The target was an SGNH/GDSL hydrolase family protein from Bacteroidota. Its binding site was largely helical and rich in nonpolar side chains, with some polar and charged residues among them.

Target sequence: MSAGGKKILWVFAFLVVTFTGDRIGGALLESIVSQSQFRFSRLYRGEAGCDLLFMGNSRGLIFYQPYIEEKTGLQTCNLSYNAMPMSLATVLLEDYLDNNKAPRKLILDISMLDTRMDENLSTGFNCYTPYSARLRNFLKARFPKAYYGGRVSHLYRYNNEVFQRALFYWKKSDKDWLLDRVITPTLQERVKEEGPFLFNFTGEMLADLKAVVDTYQEKGVEVALVVNPYYPPFAKKIANLDELIAAIEKATGLTVHNYADSIAGTEGFGDYQHLNKTGSRQYLDLLIKDGILPISDSFGFSEGGEH

Starting 75-residue minibinder: MDIKDIFKKLFNLYSDYLKKNHPEHYKILKKFFDSFMKNLDAIEKGKKVDSKKSEFNNFFYFLFLYVPLIIFADL

Computed backbone of the complex, before any changes:
């Protein structure tokens, strides 16, 4: 065999080993995703059925599922994720209904209607493209490089943060996300010097929200739109919150329940934008009191019935 | 079975061979393994994962593609 023929055989062997490694490795990582206890894996397996469904960005993680379940007697699912963009949330909420029984109620934190959310987070959901035509079409249209990269190399689908979380939660519950710190004196003083905070929302985000609301209401699901609490001195810096609320109310026909300054105690916050463990419990008690979080009809018989 | 322990075992499967026969590739694999494990620790602590630095996350490419190719070439 000539030196040129030997080189061609080596290139061929290289391609065969590479392709085989990619497909075997990809199949192993796909098996992990499909079996994971991560909330999006459970969504696509049809194991995320619940009475109360939650969606938001990092501020939606304060919907602490164990506490709500204890206090209401209802099953919960929280699909919130750091920097969740409205476009991806729309895809995930529609996929939820394709794979799971409709919930009794959907609670949305509307602070994710902001251009500061991470649109590139969507590329991490490439690891869920085997399970959803809607997600494939979304990624193909908006992130074609990421989508087609995952078609050529299966390992490429799993080279991201979303997969690493699915891997971490393979055998672990993903229900405990609460901050265990208090906003520092430094941040408390800094807020006095902060300029105005402005939401940058778009007509596309409003249209996406309306589509989700209409879809869930058509399925008989009650929808509640909330603004989760901010550290109150920071809440006063939000110059256009009323404008965002008015735009959402016009687009959806729903009242937005504004809790932005409803939790007064500094001890309830981890930073300007996030309740901590203490503040989350106080807020959830308020949501139950106001009827945003309903109570199970049977709960009173076993627990004394008062909240 | 802790997922960290599984990946420690997978890393160790190749580490002695690479350390002896391909020390520069061992250093690269170790770097990617450490970055991968750091991300798992960040998730456990509720901290932000450094997804930009790990976007290409070569640990899986090294584990499933590159190391098998090195071993194949040594045959």
């Amino acid at each position: 065999m000539s030196a040129g023929g030997k080189k061609i055989l080596w290139v061929f062997a290289f391609l065969v080993v590479t392709f085989t490694g990619d497909r075997i490795g990809g199949a192993l990582l796909e098996s992990i995703v499909s079996q994971s206890q991560f909330r999006f894996s459970r969504l696509y397996r049809g194991e995320a059925g619940c009475d109360l469904l939650f969606m938001g960005n990092s501020r939606g993680l304060i919907f602490y599922q164990p506490y709500i379940e204890e206090k209401t007697g209802l099953q919960t699912c929280n699909l919130s994720y750091n920097a969740m963009p409205m476009s991806l949330a729309t895809v995930l909420l529609e996929d939820y209904l394709d794979n799971n029984k409709a919930p009794r109620k959907l609670i949305l934190d509307i602070s994710m209607l902001d251009t500061r959310m991470d649109e590139n987070l969507s590329t991490g959901f490439n690891c869920y493209t085997p399970y959803s035509a809607r997600l494939r079409n979304f990624l193909k249209a908006r992130f074609p490089k990421a989508y087609y990269g995952g078609r050529v190399s299966h390992l490429y689908r799993y080279n991201n943060e979303v997969f690493q979380r699915a891997l971490f939660y393979w055998k672990k519950s993903d229900k405990d996300w609460l901050l265990d710190r208090v906003i520092t004196p430094t941040l408390q003083e800094r807020v006095k010097e902060e300029g105005p905070f402005l939401f940058n929302f778009t007509g596309e985000m409003l249209a996406d929200l309306k589509a989700v609301v209409d879809t869930y209401q058509e399925k008989g699901v009650e929808v509640a739109l909330v603004v989760n609490p901010y550290y109150p001195p920071f809440a006063k810096k939000i110059a256009n919150l009323d404008e965002l609320i008015a735009a959402i109310e016009k687009a959806t026909g729903l009242t937005v329940h504004n809790y932005a300054d409803s939790i007064a105690g500094t001890e309830g916050f981890g930073d300007y934008q996030h309740l901590n463990k203490t503040g989350s419990r106080q807020y959830l008690d308020l949501l139950i009191k106001d009827g945003i979080l309903p109570i199970s009809d049977s709960f009173g018989f076993s627990e004394g019935g008062e909240h | 079975m802790d997922i960290k322990d599984i990946f420690k075992k997978l890393f160790n499967l190749y580490s002695d061979y690479l350390k002896k026969n391909h020390p520069e590739h061992y250093k690269i694999l170790k770097k990617f393994f450490d970055s991968f494990m750091k991300n798992l620790d960040a998730i456990e602590k509720g901290k932000k994962v450094d997804s930009k630095k790990s976007e290409f996350n070569n640990f899986f490419y090294f584990l499933f593609l590159y190391v098998p190719l090195i071993i194949f070439a040594d045959l």

Initially, binder helix 3 lay along the target's Trp10 to Leu29 stretch and also reached target Leu155 and Asn159. Helices 1 and 2 met target residues from Gln164 to Trp170. All structures and effects on binding were computed rather than measured.

## Trial 1

N39F+F56Y+F64W underperformed the starting design in silico by a wide margin. Binder Trp64 met target Gly21, Ile24 and Gly25 but gave up phenylalanine's contacts with Leu28 and Leu155. Binder Phe39 lost the hydrogen bond to target Gln164, while Tyr56 remained at the binder's fringe. Either loss may have mattered, and the start remained the running best.

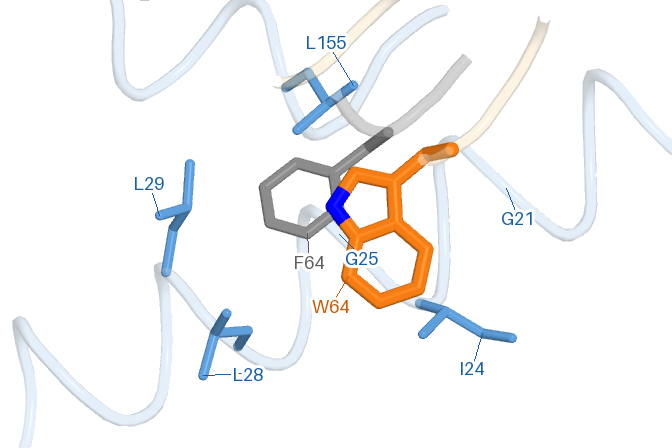
F64W near target Gly21, Gly25, Leu28 and Leu155, with the old side chain gray, the new one orange and target residues blue. Only one of the repeated predictions is pictured each time, with dashes for its possible hydrogen bonds; the description keeps to bonds found in a majority of the models.

## Trial 2

V49I+L65I raised predicted affinity and became the running best. Binder loop residue 49 still touched target Glu161, and residue 65 in helix 3 still met target Thr18, Gly21, Asp22 and Leu155. Isoleucine may have fitted more snugly, but the unchanged partners did not explain the gain.

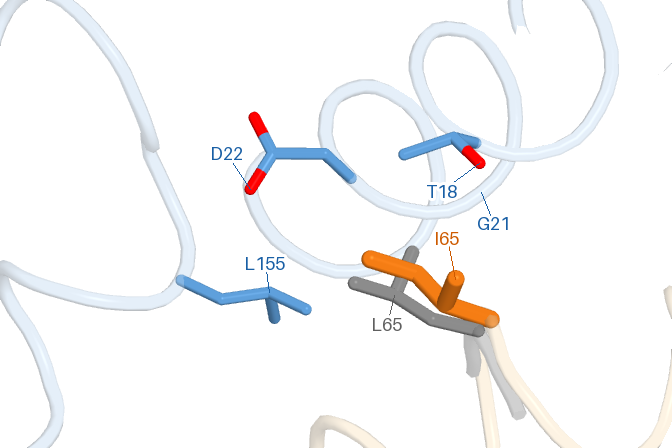
L65I beside target Thr18, Gly21, Asp22 and Leu155.

## Trial 3

S51T+F60L was computed to be roughly neutral and was not kept. Binder Leu60 retained target Leu29 but lost Phe163, which binder Phe56 picked up, perhaps in compensation. Thr51, in the binder's loop, only grazed target Glu161.

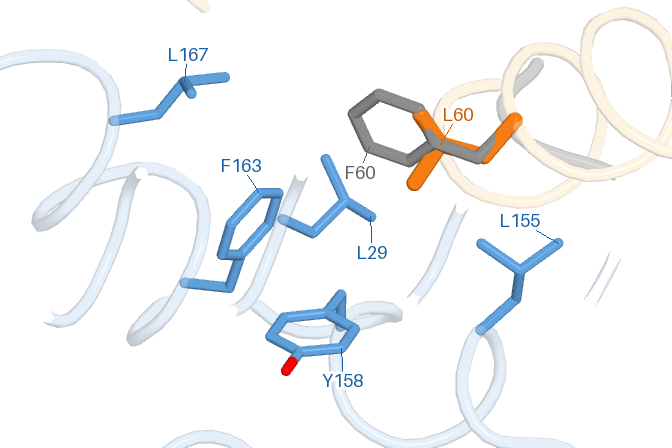
F60L near target Leu29 and Phe163.

## Trial 4

With E44R+Y61M, the modelled interface deteriorated. Binder Met61 still touched target Leu155 but lacked tyrosine's hydrogen bonds to Ser153 and the Tyr156 backbone. Binder Arg44 brought a positive charge near target Lys172, a possible repulsion, and binder Asn39 separated from target Gln164. Neither swap was retained.

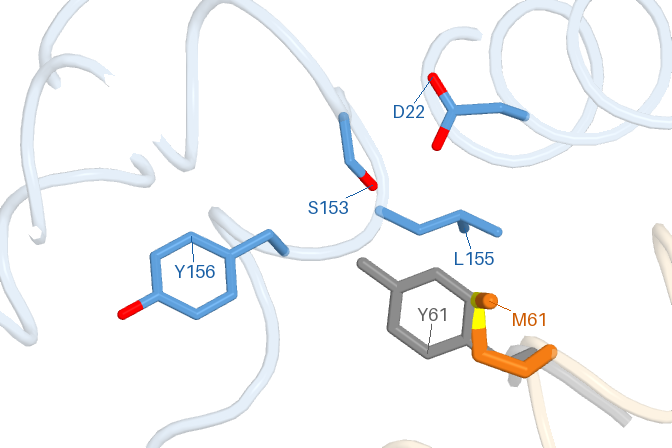
Y61M beside target Ser153, Leu155 and Tyr156.

## Trial 5

E44L+K53D+L69A outperformed the running best in silico and replaced it. The binder shifted, and its residue 44 exchanged contact with target Phe168 for a backbone hydrogen bond to Lys172. The smaller binder Ala69 kept target Phe14 but released Val17, while binder Asp53 stayed off the interface.

Binder Met1 gained a backbone hydrogen bond to target Trp170, and binder Ile3 and Phe7 reached target Ile32. The bond from binder Asn39 to target Gln164 disappeared, suggesting it was dispensable. The reseating may explain the gain, but no single swap could be credited.

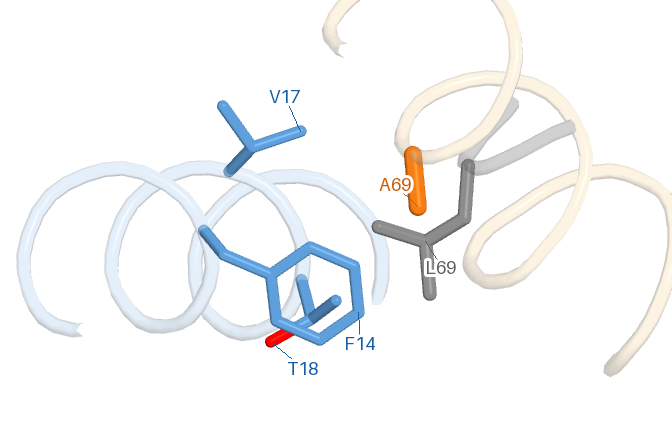
L69A near target Phe14, Val17 and Thr18.

## Trial 6

L29F+F32Y left predicted affinity about level, so the running best stood. Neither position in binder helix 2 engaged the target steadily, before or after, which probably left the new aromatic groups little to contribute.

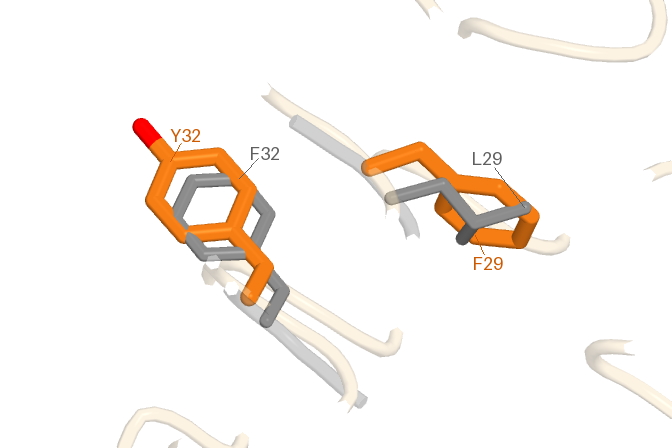
L29F+F32Y on the binder, with no target residue close enough to draw.

## Trial 7

G46W+N57L was expected to hurt binding and was dropped. Trp46 in the binder's loop rested against target Arg165, Phe168 and Tyr169, which glycine had at most brushed. However, binder Leu57 could not reproduce asparagine's hydrogen bond to target Asn159, and binder Ile49 lost its backbone bond to target Gln164. The added bulk apparently did not compensate.

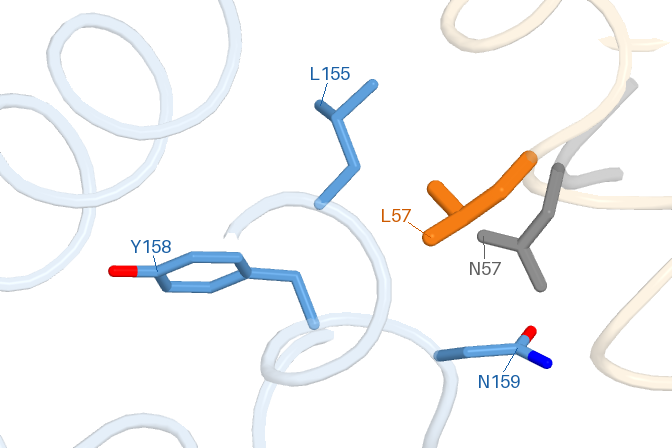
N57L beside target Leu155, Tyr158 and Asn159.

## Trial 8

D50P+F60L performed much like the running best in silico and was not adopted. Binder loop position 50 remained off the interface. Binder Leu60 again held target Leu29 without Phe163, supporting the inference that this position did not need a ring.

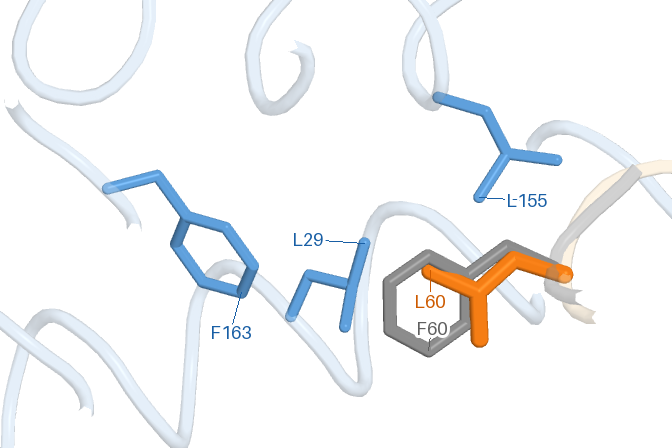
F60L with target Leu29, Leu155 and Phe163.

## Trial 9

L44I+Y61L+F72N was computed to be strongly unfavorable and was discarded. In helix 3, polar binder Asn72 kept target Val17 but lost Trp10 and Ala13. Binder Leu61 only skimmed target Leu155 and no longer bonded to the Tyr156 backbone. Since binder Ile44 preserved the bond to target Lys172, the missing aromatics were the likelier cause.

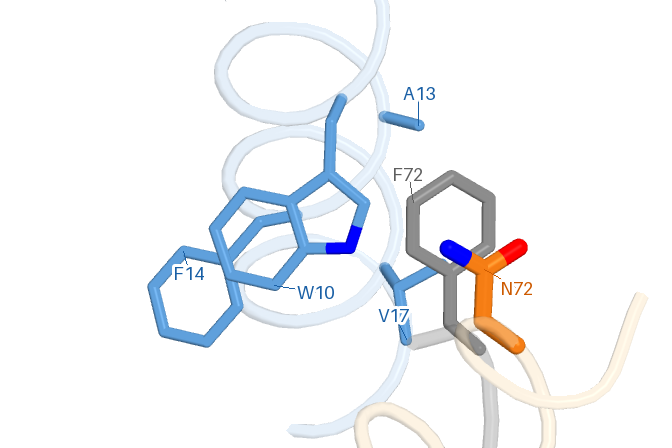
F72N near target Trp10, Ala13 and Val17.

## Trial 10

Predicted affinity was lower with I49H+N57H, and the running best stayed. Binder His49 lost the backbone hydrogen bond to target Gln164, while binder His57 touched target Asn159 without bonding to it. Histidine can form hydrogen bonds, so its shape may have been the obstacle.

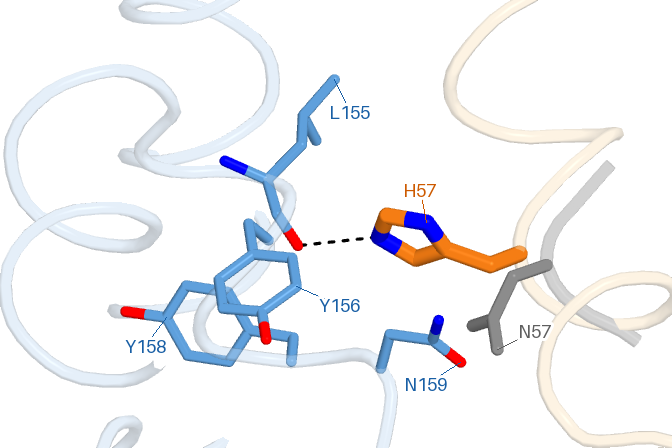
N57H beside target Tyr156, Tyr158 and Asn159.

## Trial 11

F7L+Y61S+F72G made the modelled interface deteriorate sharply and was not kept. Binder Leu7 lost target Ile32 and Leu167, and binder Gly72 lost target Trp10, Ala13 and Val17. Binder Ser61 retained a hydroxyl but was presumably too short to bond to the target's Tyr156 backbone. New contacts around helix 2 apparently could not replace the rings.

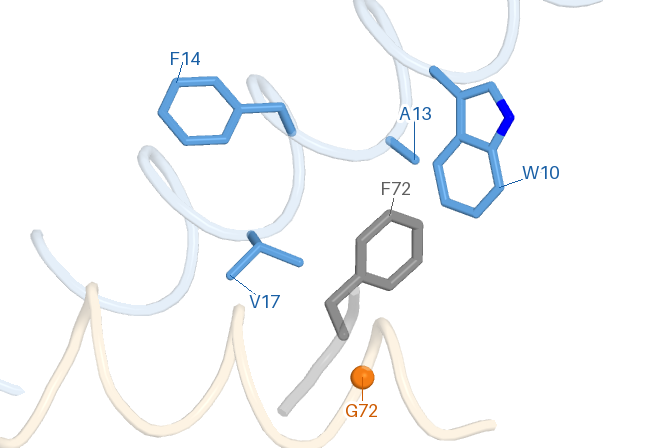
F72G near target Trp10, Ala13 and Val17.

## Trial 12

L44P+I65N greatly underperformed in silico and was set aside. Binder Asn65 hydrogen-bonded to the target's Thr18 backbone but left Asp22 and Leu155, probably a poor trade for isoleucine's nonpolar bulk. The backbone bond at binder position 44 moved from target Lys172 to Arg165, and proline may also have strained helix 2.

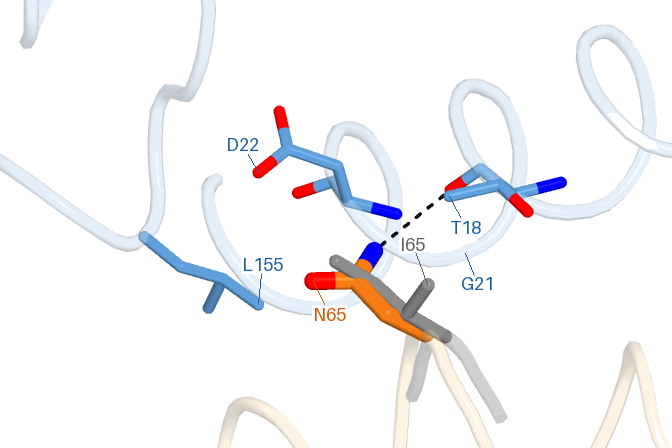
I65N beside target Thr18, Asp22 and Leu155.

## Trial 13

L44G+G46Q was computed to be unfavorable, leaving the running best in place. The binder moved, its Gly44 lost the bond to target Lys172, and its Gln46 found no lasting partner. Adding glycine to the helix while removing it from the loop may have altered the local backbone shape.

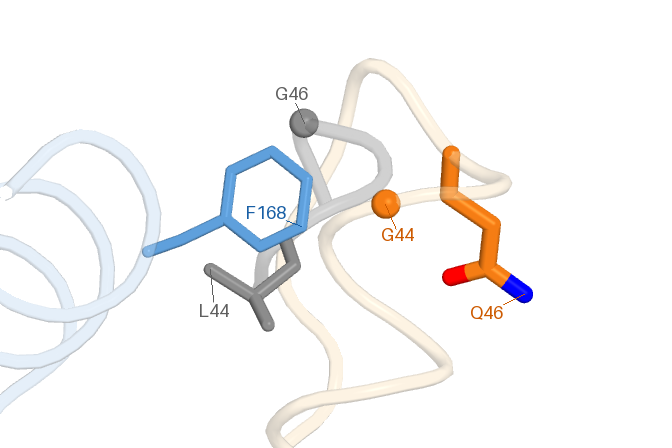
L44G+G46Q near target Phe168, with the old binder laid onto the new pose.

## Trial 14

I43L+L44E+I49S gave much lower predicted affinity and was dropped. Binder Leu43 added contacts with target Arg165 and Phe168, and binder Glu44 returned to that same phenylalanine. However, the backbone bonds from binder positions 44 and 49 to target Lys172 and Gln164 vanished, suggesting that seating mattered more than added contact.

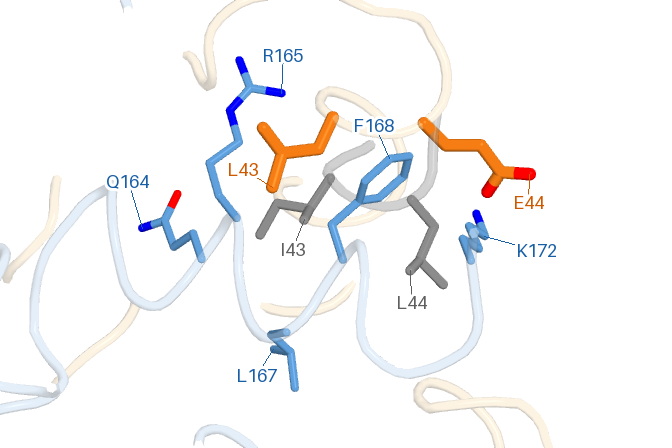
I43L+L44E near target Gln164, Arg165, Phe168 and Lys172.

## Trial 15

I43V+F60Y+F64L was expected to hurt binding severely and was not retained. Binder Val43 additionally reached target Leu167, and binder Tyr60 traded target Phe163 for Leu155. Binder Leu64 lost target Leu28, possibly because it could not span the surface around Gly25 as a flat ring could.

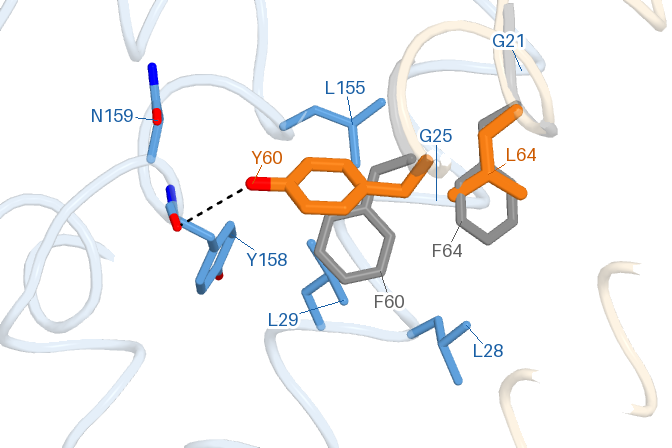
F60Y+F64L near target Gly25, Leu28, Leu29 and Leu155.

## Trial 16

The modelled interface deteriorated markedly with F7V+K45S+I49S, so the running best held. Binder Val7 lost target Ile32 and Leu167, and its helix 1 neighbors also shed contacts, suggesting that the helix had loosened. Binder Ser49 again lacked the backbone bond to target Gln164, while binder position 45 stayed peripheral.

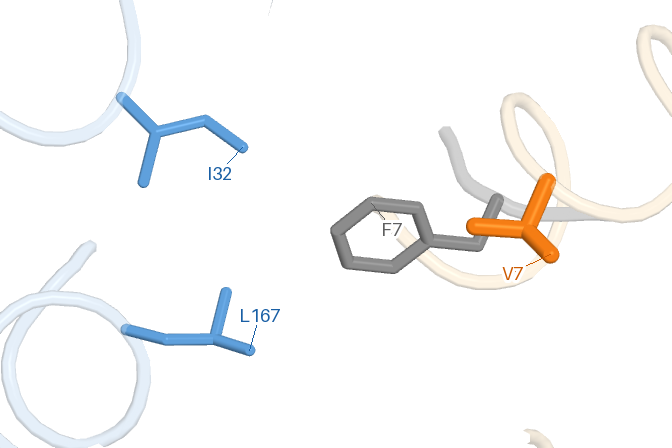
F7V beside target Ile32 and Leu167.

## Trial 17

L10I+F64L+A69L was computed to be highly unfavorable and was discarded. Binder Leu64 touched target Gly21 instead of Gly25, Leu28 and Leu155, and binder Tyr61 lost its bond to target Tyr156. Binder Ile10 kept target Leu28, and binder Leu69 regained target Val17. The disturbed middle of helix 3 was a plausible cause, though no swap was isolated.

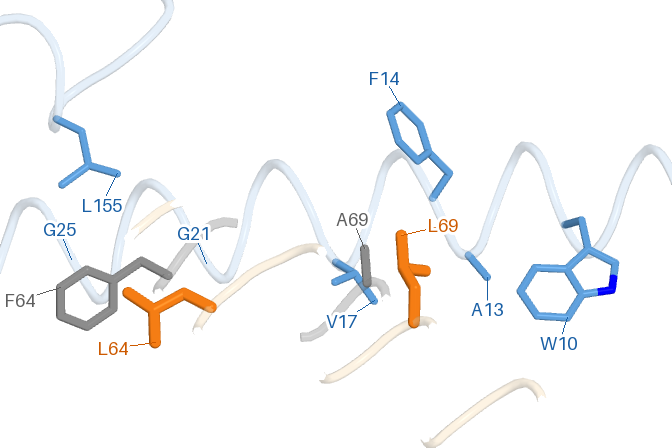
F64L+A69L near target Phe14, Val17, Gly21, Gly25 and Leu155.

## Overall best design

The best design came from trial 5 and carried E44L+V49I+K53D+L65I+L69A. It far outperformed the start in silico, and its confidently predicted interface included a salt bridge from binder Lys48 to target Glu161.

Final sequence: MDIKDIFKKLFNLYSDYLKKNHPEHYKILKKFFDSFMKNLDAILKGKKIDSKDSEFNNFFYFLFIYVPAIIFADL

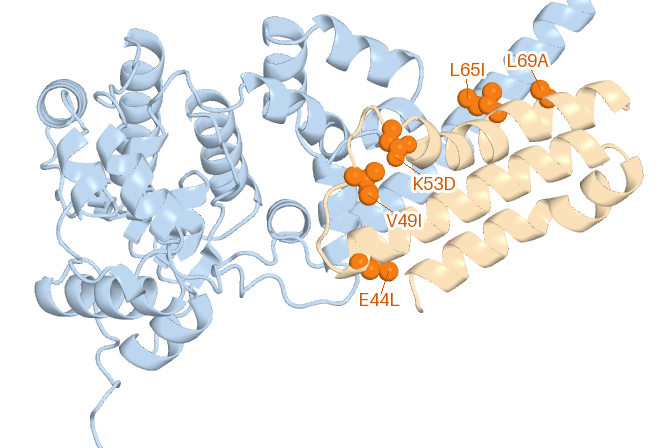
The final complex, with the target pale blue, the binder pale orange and side chains that differ from the start as orange spheres.

## What the predictions favored

Because swaps came in groups, preferences at single positions remain inferences. The predictions favored a largely nonpolar face on binder helix 3: Phe64 against target Gly25, Leu28 and Leu155; Ile65 against target Thr18 and Leu155; and Phe72 against target Trp10, Ala13 and Val17. Leucine was tolerated at binder position 60, and alanine sufficed at 69. On helix 1, binder Phe7 bridged target Ile32 and Leu167.

The favored polar side chains were binder Asn57 and Tyr61, hydrogen-bonded to target Asn159 and the Tyr156 backbone. Aliphatic binder Leu44 and Ile49 accompanied backbone bonds to target Lys172 and Gln164.

The predictions disfavored binders that shrank the aromatics at 7, 61 or 72, put leucine or tryptophan at 64, or replaced Asn57 with leucine or histidine. They also argued against polar residues at 49 or 65, and against glycine, proline or a charged residue at 44.